Student: The target is a restriction endonuclease from Streptomyces: MSATGFEQACAELLARDGFRRPKRVGGAGDLGVDITVRDDEERLLIVQCKQYQSPVGSGHVQKFNGTARPHHGADLPIMIALNGFTQPAIDFAQHHQLILMGRPELKRWAHGEHLYDVLGIQSTTR

The starting minibinder is: SKLDKRKKSIKKLLKRVMKLIKKHYKKALEEDDADEEEKKELRSQYRNYQKFLKSLAKDIDKGKFLDNIEDLLEILEAMFKQ

Structure prediction before any mutation:
């Protein structure tokens, strides 16, 4: 159950930031996706949240890579891990353009910074 | 003991977080323009947080809680202080 509260908090932070129609995707068969949202530019964010005690390994990131874009059509595939990621997971994500968000980013986000500022994601209207 | 002191500190933080969440949802449910579908969603969100925090409270009492529980609770606190 504890993951449900963490997922809900992330969905609510997305709504606070003005992302449209945050949908929590629950239950069996969701292929590991927890939240889907669209931004003002209609980009699709696919978000997976992990509340594991240990850092998330590359296996979980590889599975996310196999679903976020190919199955769900993500423009911005984001994985959030409360306890961060292993170096192999970080290396894999960088190589495959997956966005990882650990504890320092979560703290900034919770304190009021917009997700895109926390993650260094640029708006197309620069 | 150090564990007993940590348990007390975490319980204090948990109680603060529970108060902030309760205040947030009471205020949201009292707004004049909330329709019944919005109220239903708000009540569901509040129930989910209640279940989540009650589960954490049980784990704290048993001494079986995440090493990072303070960070989790501090994130929730920051979120609901606004």
């Amino acid at each position: 159950m504890s993951a449900t509260g963490f997922e809900q908090a992330c969905a609510e932070l997305l709504a606070r930031d003005g992302f449209r129609r945050p949908k929590r995707v629950g239950g069996a068969g969701d292929l590991g996706v927890d939240i889907t949202v669209r931004d003002d530019e209609e980009r699709l964010l696919i978000v997976q949240c992990k509340q594991y005690q240990s850092p998330v390994g590359s296996g979980h990131v590889q599975k996310f890579n196999g679903t976020a874009r190919p199955h769900h059509g993500a423009d911005l595939p984001i994985m959030i891990a409360l306890n961060g990621f292993t170096q192999p997971a970080i290396d894999f994500a960088q190589h495959h353009q997956l966005i990882l968000m650990g504890r320092p980013e979560l703290k900034r986000w919770a304190h009021g910074e917009h997700l895109y500022d926390v993650l260094g994601i640029q708006s197309t209207t620069r | 003991s150090k564990l007993d002191k940590r348990k007390k500190s975490i319980k204090k933080l948990l109680k603060r977080v529970m108060k902030l969440i309760k205040k947030h949802y009471k205020k949201a449910l009292e707004e004049d323009d909330a329709d019944e579908e919005e109220k239903k969603e708000l009540r569901s969100q509040y129930r989910n947080y209640q279940k989540f925090l009650k589960s954490l409270a049980k784990d704290i009492d048993k001494g079986k809680f995440l090493d990072n529980i303070e960070d989790l609770l501090e994130i929730l606190e920051a979120m609901f202080k606004q």

Tutor: All structures and effects here come from a prediction model, and real binding may differ.

Student: Does D71->T tend to improve or spoil binding?

Tutor: It is predicted to improve it greatly, and this candidate becomes the reference. In the binder's third helix, D71 forms a salt bridge with the target's R103. Threonine hydrogen-bonds to that arginine instead and also meets the target's L82. Its methyl group probably suits the leucine better than a charge does.

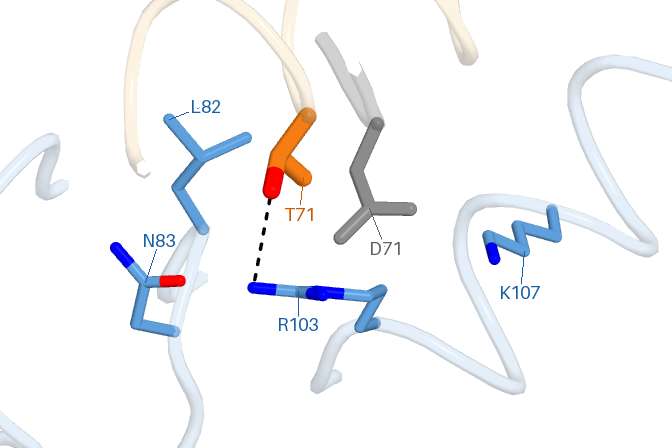
D71->T beside the target's L82, N83, R103 and K107, with the old side chain gray, the new one orange and target residues blue. Throughout, dashed lines are the polar contacts of just the one model drawn; the description keeps to bonds found in a majority of the models.

Student: Does Y49->S leave binding intact?

Tutor: No, predicted binding suffers badly. From the binder's second helix, Y49 lies against the target's Q8 and E12 and hydrogen-bonds to E12. With serine, no reliable bound arrangement emerges, perhaps because it has neither the ring nor the reach.

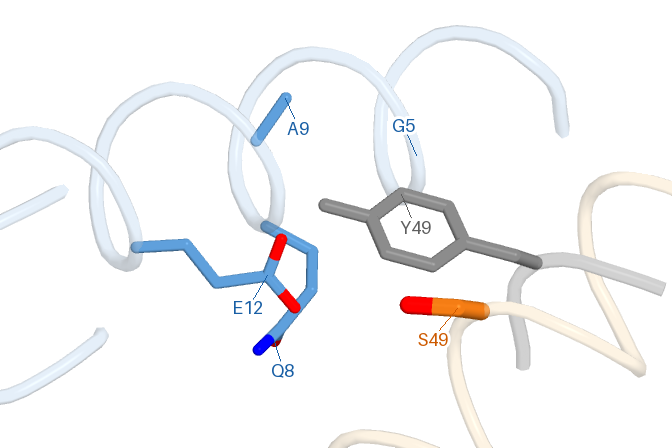
Y49->S with the target's G5, Q8, A9 and E12.

Student: Does F65->N/I75->V make the binder stickier?

Tutor: Yes, stickier in the model, and both replacements enter the reference. In a binder loop, F65 only grazes the target's Q53, whereas asparagine rests against it and makes a hydrogen bond. In the third helix, valine keeps isoleucine's contacts with the target's L106 and A110. Neither replacement appears alone, so the credit cannot be divided.

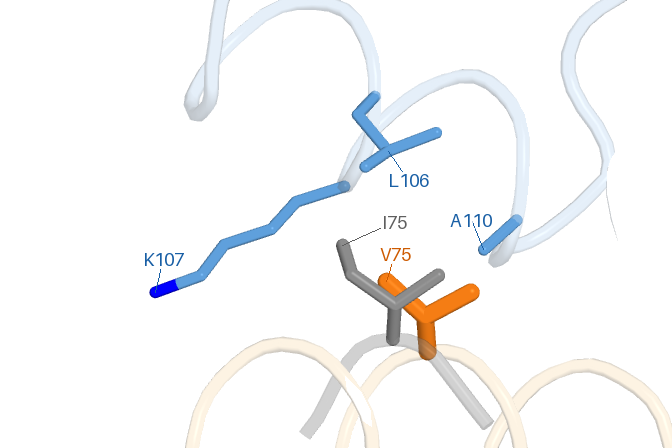
I75->V with the target's L106, K107 and A110.

Student: Is Y49->I/T71->W likely to help or harm?

Tutor: It is expected to do serious harm. Isoleucine gives up the target's Q8 and E12 and merely brushes its G5, while the binder's Q45 and N48 lose their hydrogen bonds to Q8. Tryptophan reaches the target's L106 but drops the bond to R103. Either replacement could be responsible.

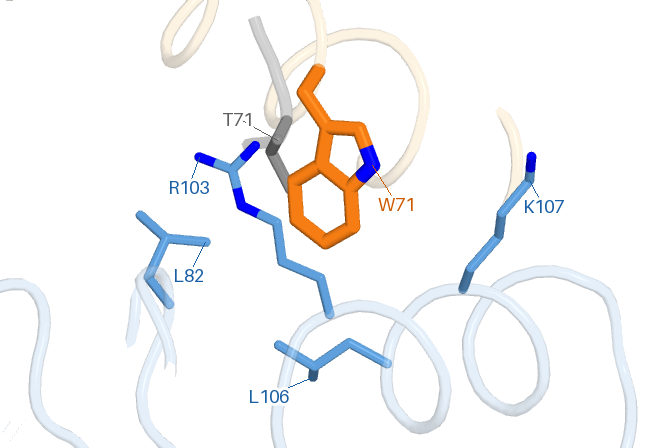
T71->W with the target's L82, R103, L106 and K107.

Student: Does binding survive Y49->F/E74->V?

Tutor: It is far weaker in the prediction. Phenylalanine touches the target's Q8 and A9 but has no hydroxyl for E12, and the binder's Y25, in the first helix, loses its bond to E12 too. In the third helix, valine cannot maintain E74's salt bridge with the target's K107. Both losses may matter.

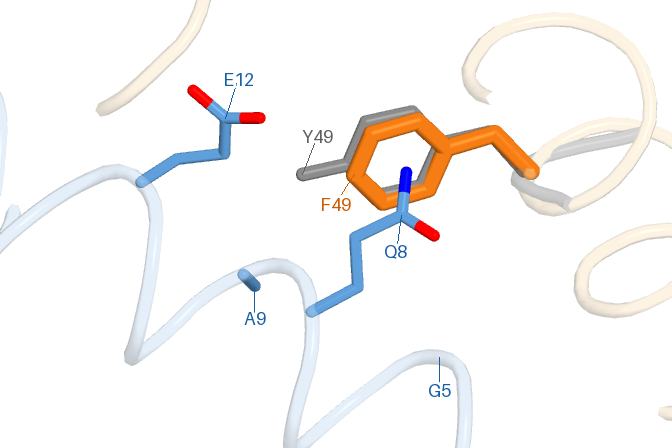
Y49->F with the target's G5, Q8, A9 and E12.

Student: Is the binder stickier with Y49->V?

Tutor: No, it is predicted to be much less sticky, and the model settles on no dependable placement. A short, branched side chain presumably cannot span the target's Q8 and E12 as tyrosine does.

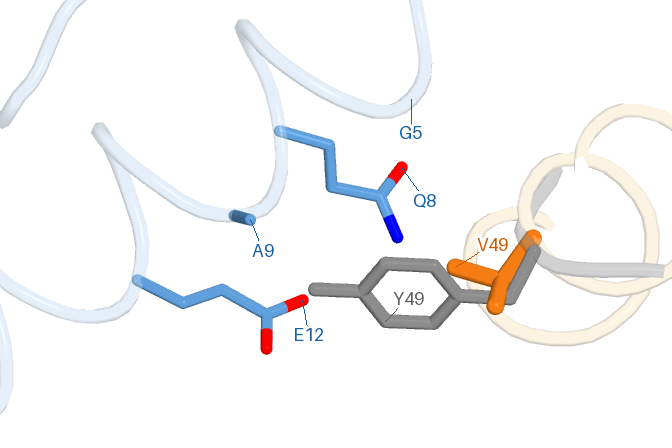
Y49->V laid onto the reference's pose, with the target's G5, Q8, A9 and E12.

Student: Does N68->Q tend to improve or spoil binding?

Tutor: It seems to do neither in the model, so the reference stays. In the binder's third helix, N68 touches the target's L82 and hydrogen-bonds to its N83, R103 and Y52 backbone. Glutamine rests against Y52, L82 and N83 without those bonds, which suggests they add little overall.

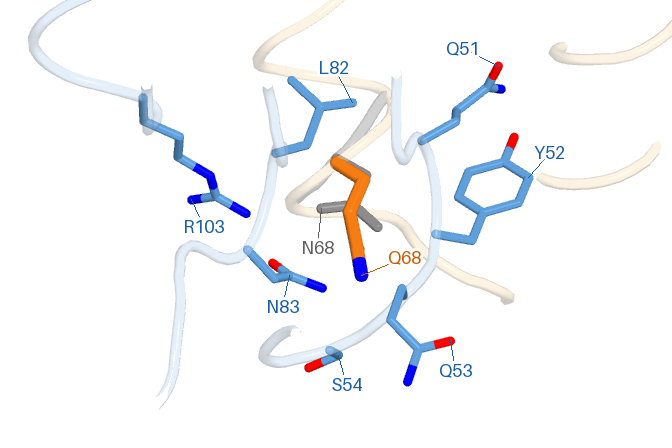
N68->Q with the target's Q51, Y52, Q53, S54, L82, N83 and R103.

Student: Does Y49->H/Q82->D leave binding intact?

Tutor: No, it sharply impairs computed binding. Histidine hydrogen-bonds to the target's Q8 and E12, although it no longer lies against E12, and the binder's Q45 loses its packing against Q8. The binder's last residue, 82, has no lasting target contact either way. A bond to E12 may not suffice, but the added negative charge could also contribute.

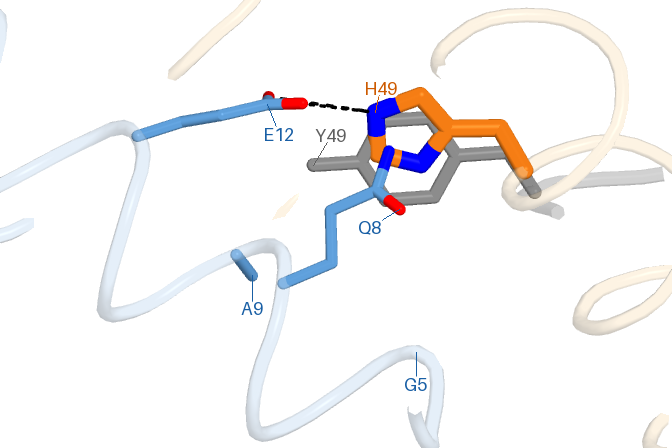
Y49->H with the target's G5, Q8, A9 and E12.

Student: Does F52->H make it stickier?

Tutor: No, far less sticky by prediction. F52, in the binder's second helix, covers the target's S2 and G5. Histidine keeps only G5, and the binder's L72 parts from the target's L82. Glycine leaves backbone exposed, which a broad nonpolar ring probably covers better than a smaller polar one.

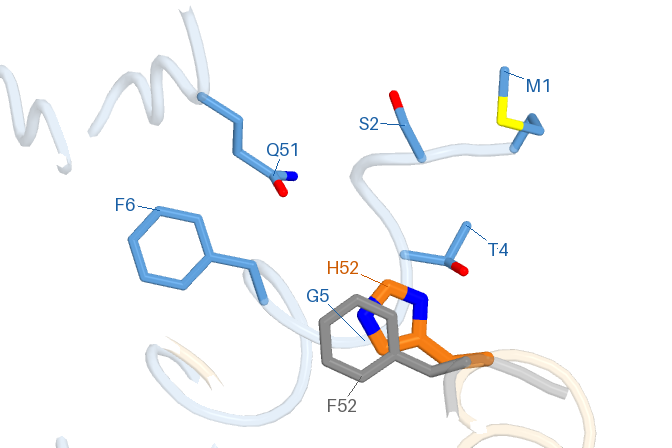
F52->H with the target's M1, S2, T4, G5, F6 and Q51.

Student: Which way does N68->A move binding?

Tutor: The model favors it, and it joins the reference. Alanine gives up asparagine's hydrogen bonds and sits against the target's Y52 and L82. The binder's T71 also trades its bond to the target's R103 for contact with K107. A methyl group may fit here without the cost of stripping water from an amide.

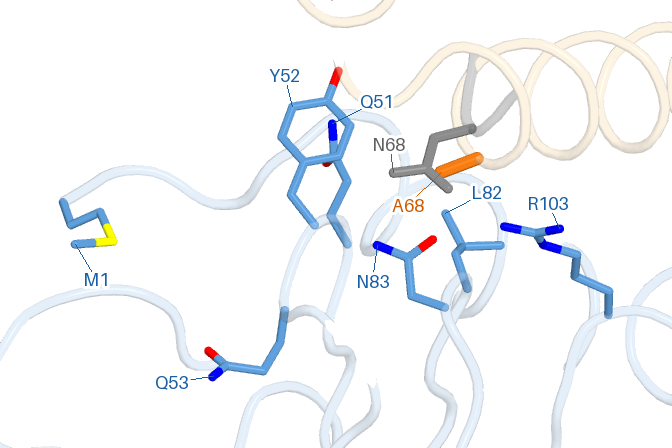
N68->A with the target's M1, Q51, Y52, Q53, L82, N83 and R103.

Student: Does binding hold up with N48->M/F52->W?

Tutor: No, a large loss is expected. In the binder's second helix, methionine spreads over the target's T4, G5 and Q8 but lacks N48's hydrogen bond to Q8. The binder's Q45 loses its own bond there too. F52 now meets the target's G5, F6 and Q51, and tryptophan misses Q51. Lost bonds, extra bulk or both may be at fault.

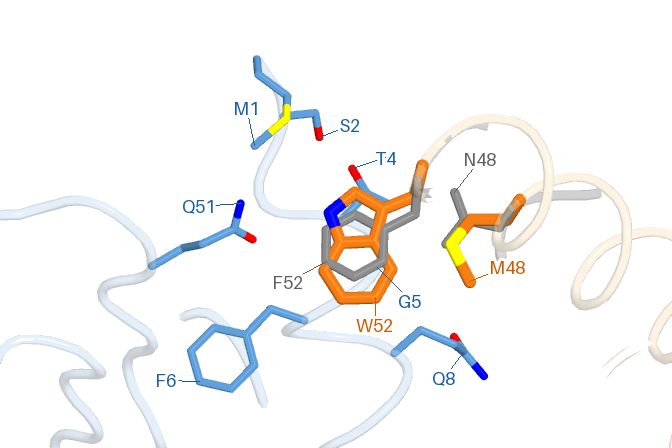
N48->M/F52->W with the target's M1, S2, T4, G5, F6, Q8 and Q51.

Student: Is Y49->F/Q82->R any stickier?

Tutor: No, much less so in the model. Phenylalanine keeps the target's Q8, but both it and the binder's Y25 lose E12. The binder's T71 also leaves the target's K107. Arginine at the binder's tip finds no steady partner.

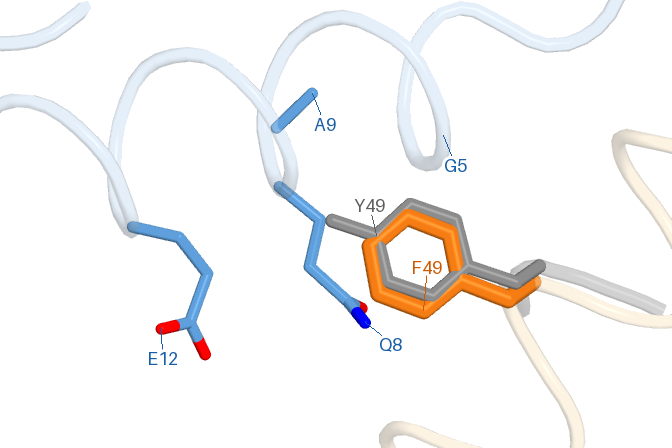
Y49->F with the target's G5, Q8, A9 and E12.

Student: Does Y49->F alone improve or spoil binding?

Tutor: It spoils predicted binding, though less severely than either pairing. The ring stays on the target's Q8, but the bonds from binder positions 49 and 25 to E12 vanish, and a new one from the binder's Q45 does not make up the difference. Only a hydroxyl is removed, so that group appears to matter.

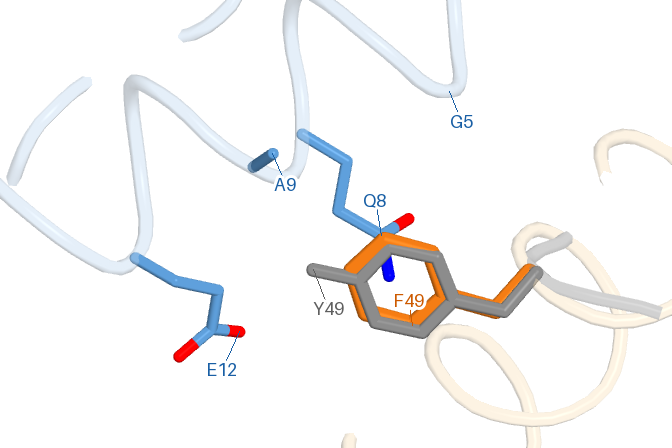
Y49->F on its own, with the target's G5, Q8, A9 and E12.

Student: Does Q45->I leave binding intact?

Tutor: No, computed binding weakens. In the binder's second helix, Q45 touches the target's Q8 and shares a backbone hydrogen bond with it. Isoleucine keeps only the touch, while the binder's N48 loses Q8 altogether and its A68 leaves the target's L82. The branched side chain may disturb how the helix sits.

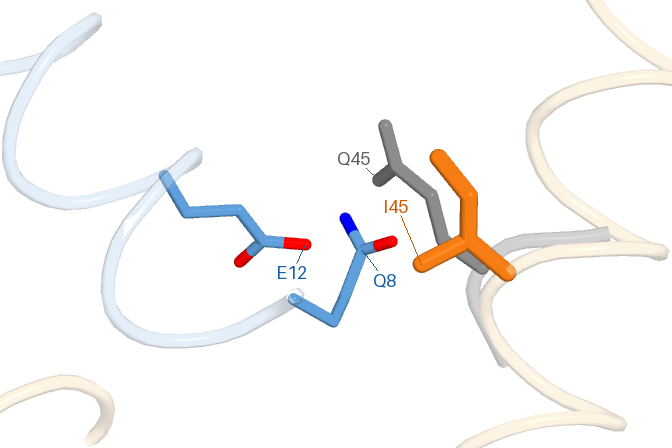
Q45->I with the target's Q8 and E12.

Student: Does E41->K/L72->Y make the binder stickier?

Tutor: No, it is modelled as less sticky. Position 41, in the binder's second helix, stays clear of the target. In the third helix, L72 nestles among the target's F6, Q51 and L82. Tyrosine lets go of Q51 and bonds to the backbone of the target's G5, while the binder's F52 loses F6. Crowding is plausible, but the charge reversal could matter too.

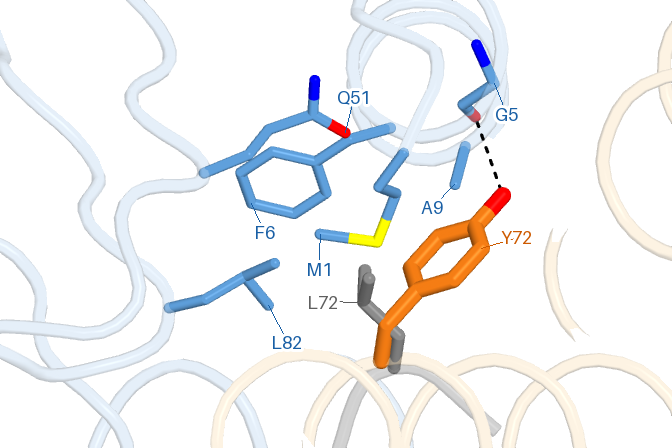
L72->Y with the target's M1, G5, F6, A9, Q51 and L82.

Student: Does Y49->E/L76->V tend to help or hurt?

Tutor: It hurts greatly in the prediction, and the binder shifts position. Glutamate abandons the target's Q8 and E12 for its M1. Valine, in the third helix, also meets M1, whereas L76 skims the target's A9. The binder's Y25 and Q45 lose their hydrogen bonds. Repulsion from E12 may contribute, though the replacements cannot be separated.

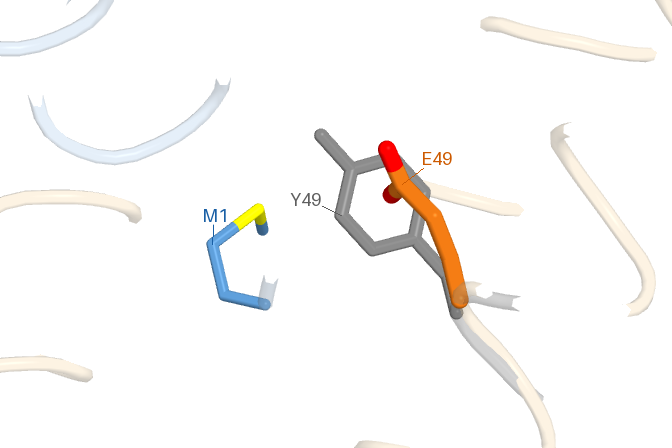
Y49->E with the target's M1, the reference binder laid onto the new pose.

Student: Is binding preserved with Q45->S?

Tutor: Yes, predicted binding is essentially untouched, and the reference keeps glutamine. Serine no longer leans on the target's Q8 but retains the backbone hydrogen bond. Since isoleucine loses that bond and fares worse, it seems more valuable than the packing.

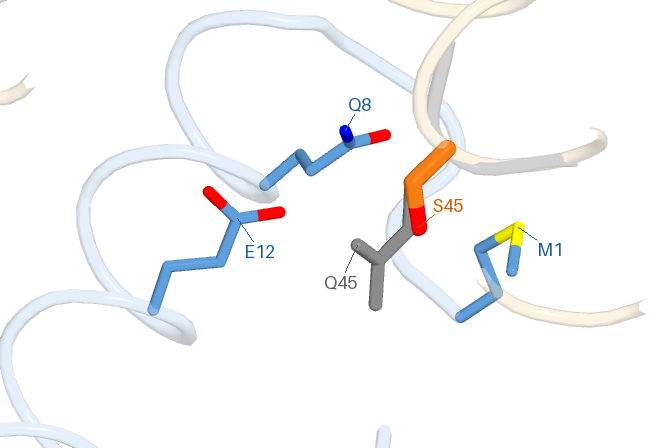
Q45->S with the target's M1, Q8 and E12.

Student: Is the binder stickier with T71->Q?

Tutor: No, it is expected to be far less sticky. Glutamine keeps the target's L82 and R103 and bonds to its N83, but loses K107. The binder's F52, A68 and V75 also part from the target's F6, L82 and A110, respectively. The longer side chain may unseat its neighbors.

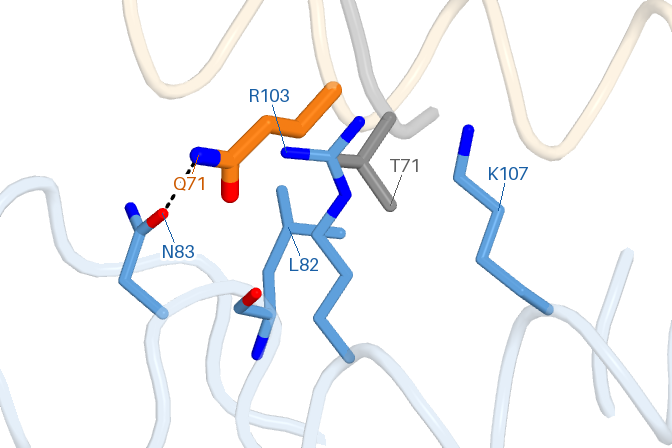
T71->Q with the target's L82, N83, R103 and K107.

Student: Does T71->Y/V75->Y improve or spoil binding?

Tutor: It spoils it badly in the model. Y71 bonds to the backbone of the target's R103 but loses K107, and Y75 adds the target's F6 and L13 to valine's contacts. Yet the binder's A68 and L72 both leave the target's L82, and its F52 leaves F6. Together, the rings may prop the helix away.

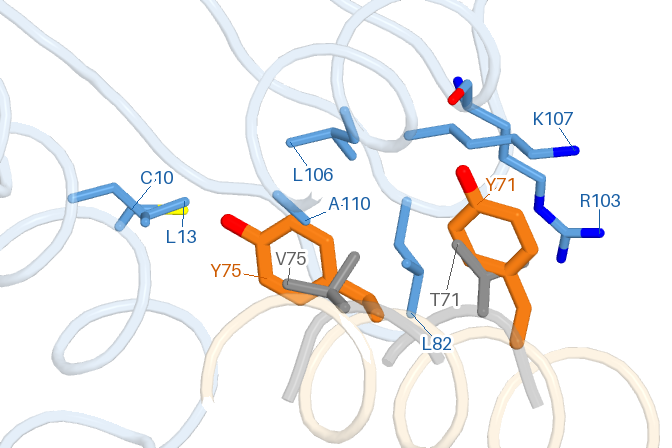
T71->Y/V75->Y with the target's C10, L13, L82, R103, L106, K107 and A110.

Student: Which design comes out best?

Tutor: The one carrying F65->N/N68->A/D71->T/I75->V, with a confidently modelled interface and predicted binding far better than at the start. Its sequence is: SKLDKRKKSIKKLLKRVMKLIKKHYKKALEEDDADEEEKKELRSQYRNYQKFLKSLAKDIDKGKNLDAIETLLEVLEAMFKQ

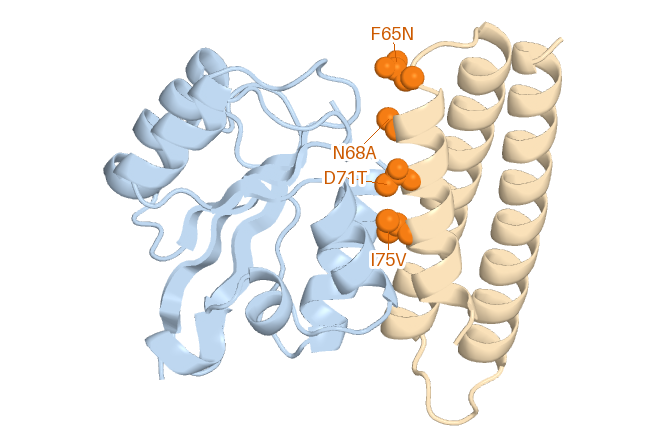
The whole final complex, with the target pale blue, the binder pale orange and side chains that differ from the start as orange spheres.

Student: What does this target want from a binder?

Tutor: Around the target's Q8 and E12, the predictions favor tyrosine at binder position 49, supplying both ring and hydroxyl, supported by hydrogen bonds from the binder's Y25 and N48. Position 45 accepts glutamine or serine. Phenylalanine is preferred at 52, over the target's G5 and F6.

Along the binder's third helix, they favor compact side chains around the target's L82: alanine at 68, threonine at 71 and leucine at 72. The binder's V75, A78 and M79 cover the target's L106, A110, H111, A9 and L13, while its E74 pairs with K107. The binder's D59, N65 and I69 gather around the target's Y52. Support for N65 and V75 comes only as a pair, and several of these other positions are never varied alone.

The predictions argue against replacing the binder's Y49, putting histidine at 52 or isoleucine at 45, and placing a negative charge or a long side chain at 71. Candidates with large rings at 71, 72 or 75 also fare worse, though always alongside another replacement. An extra hydrogen bond is not expected to help when it costs the close fit of neighboring residues.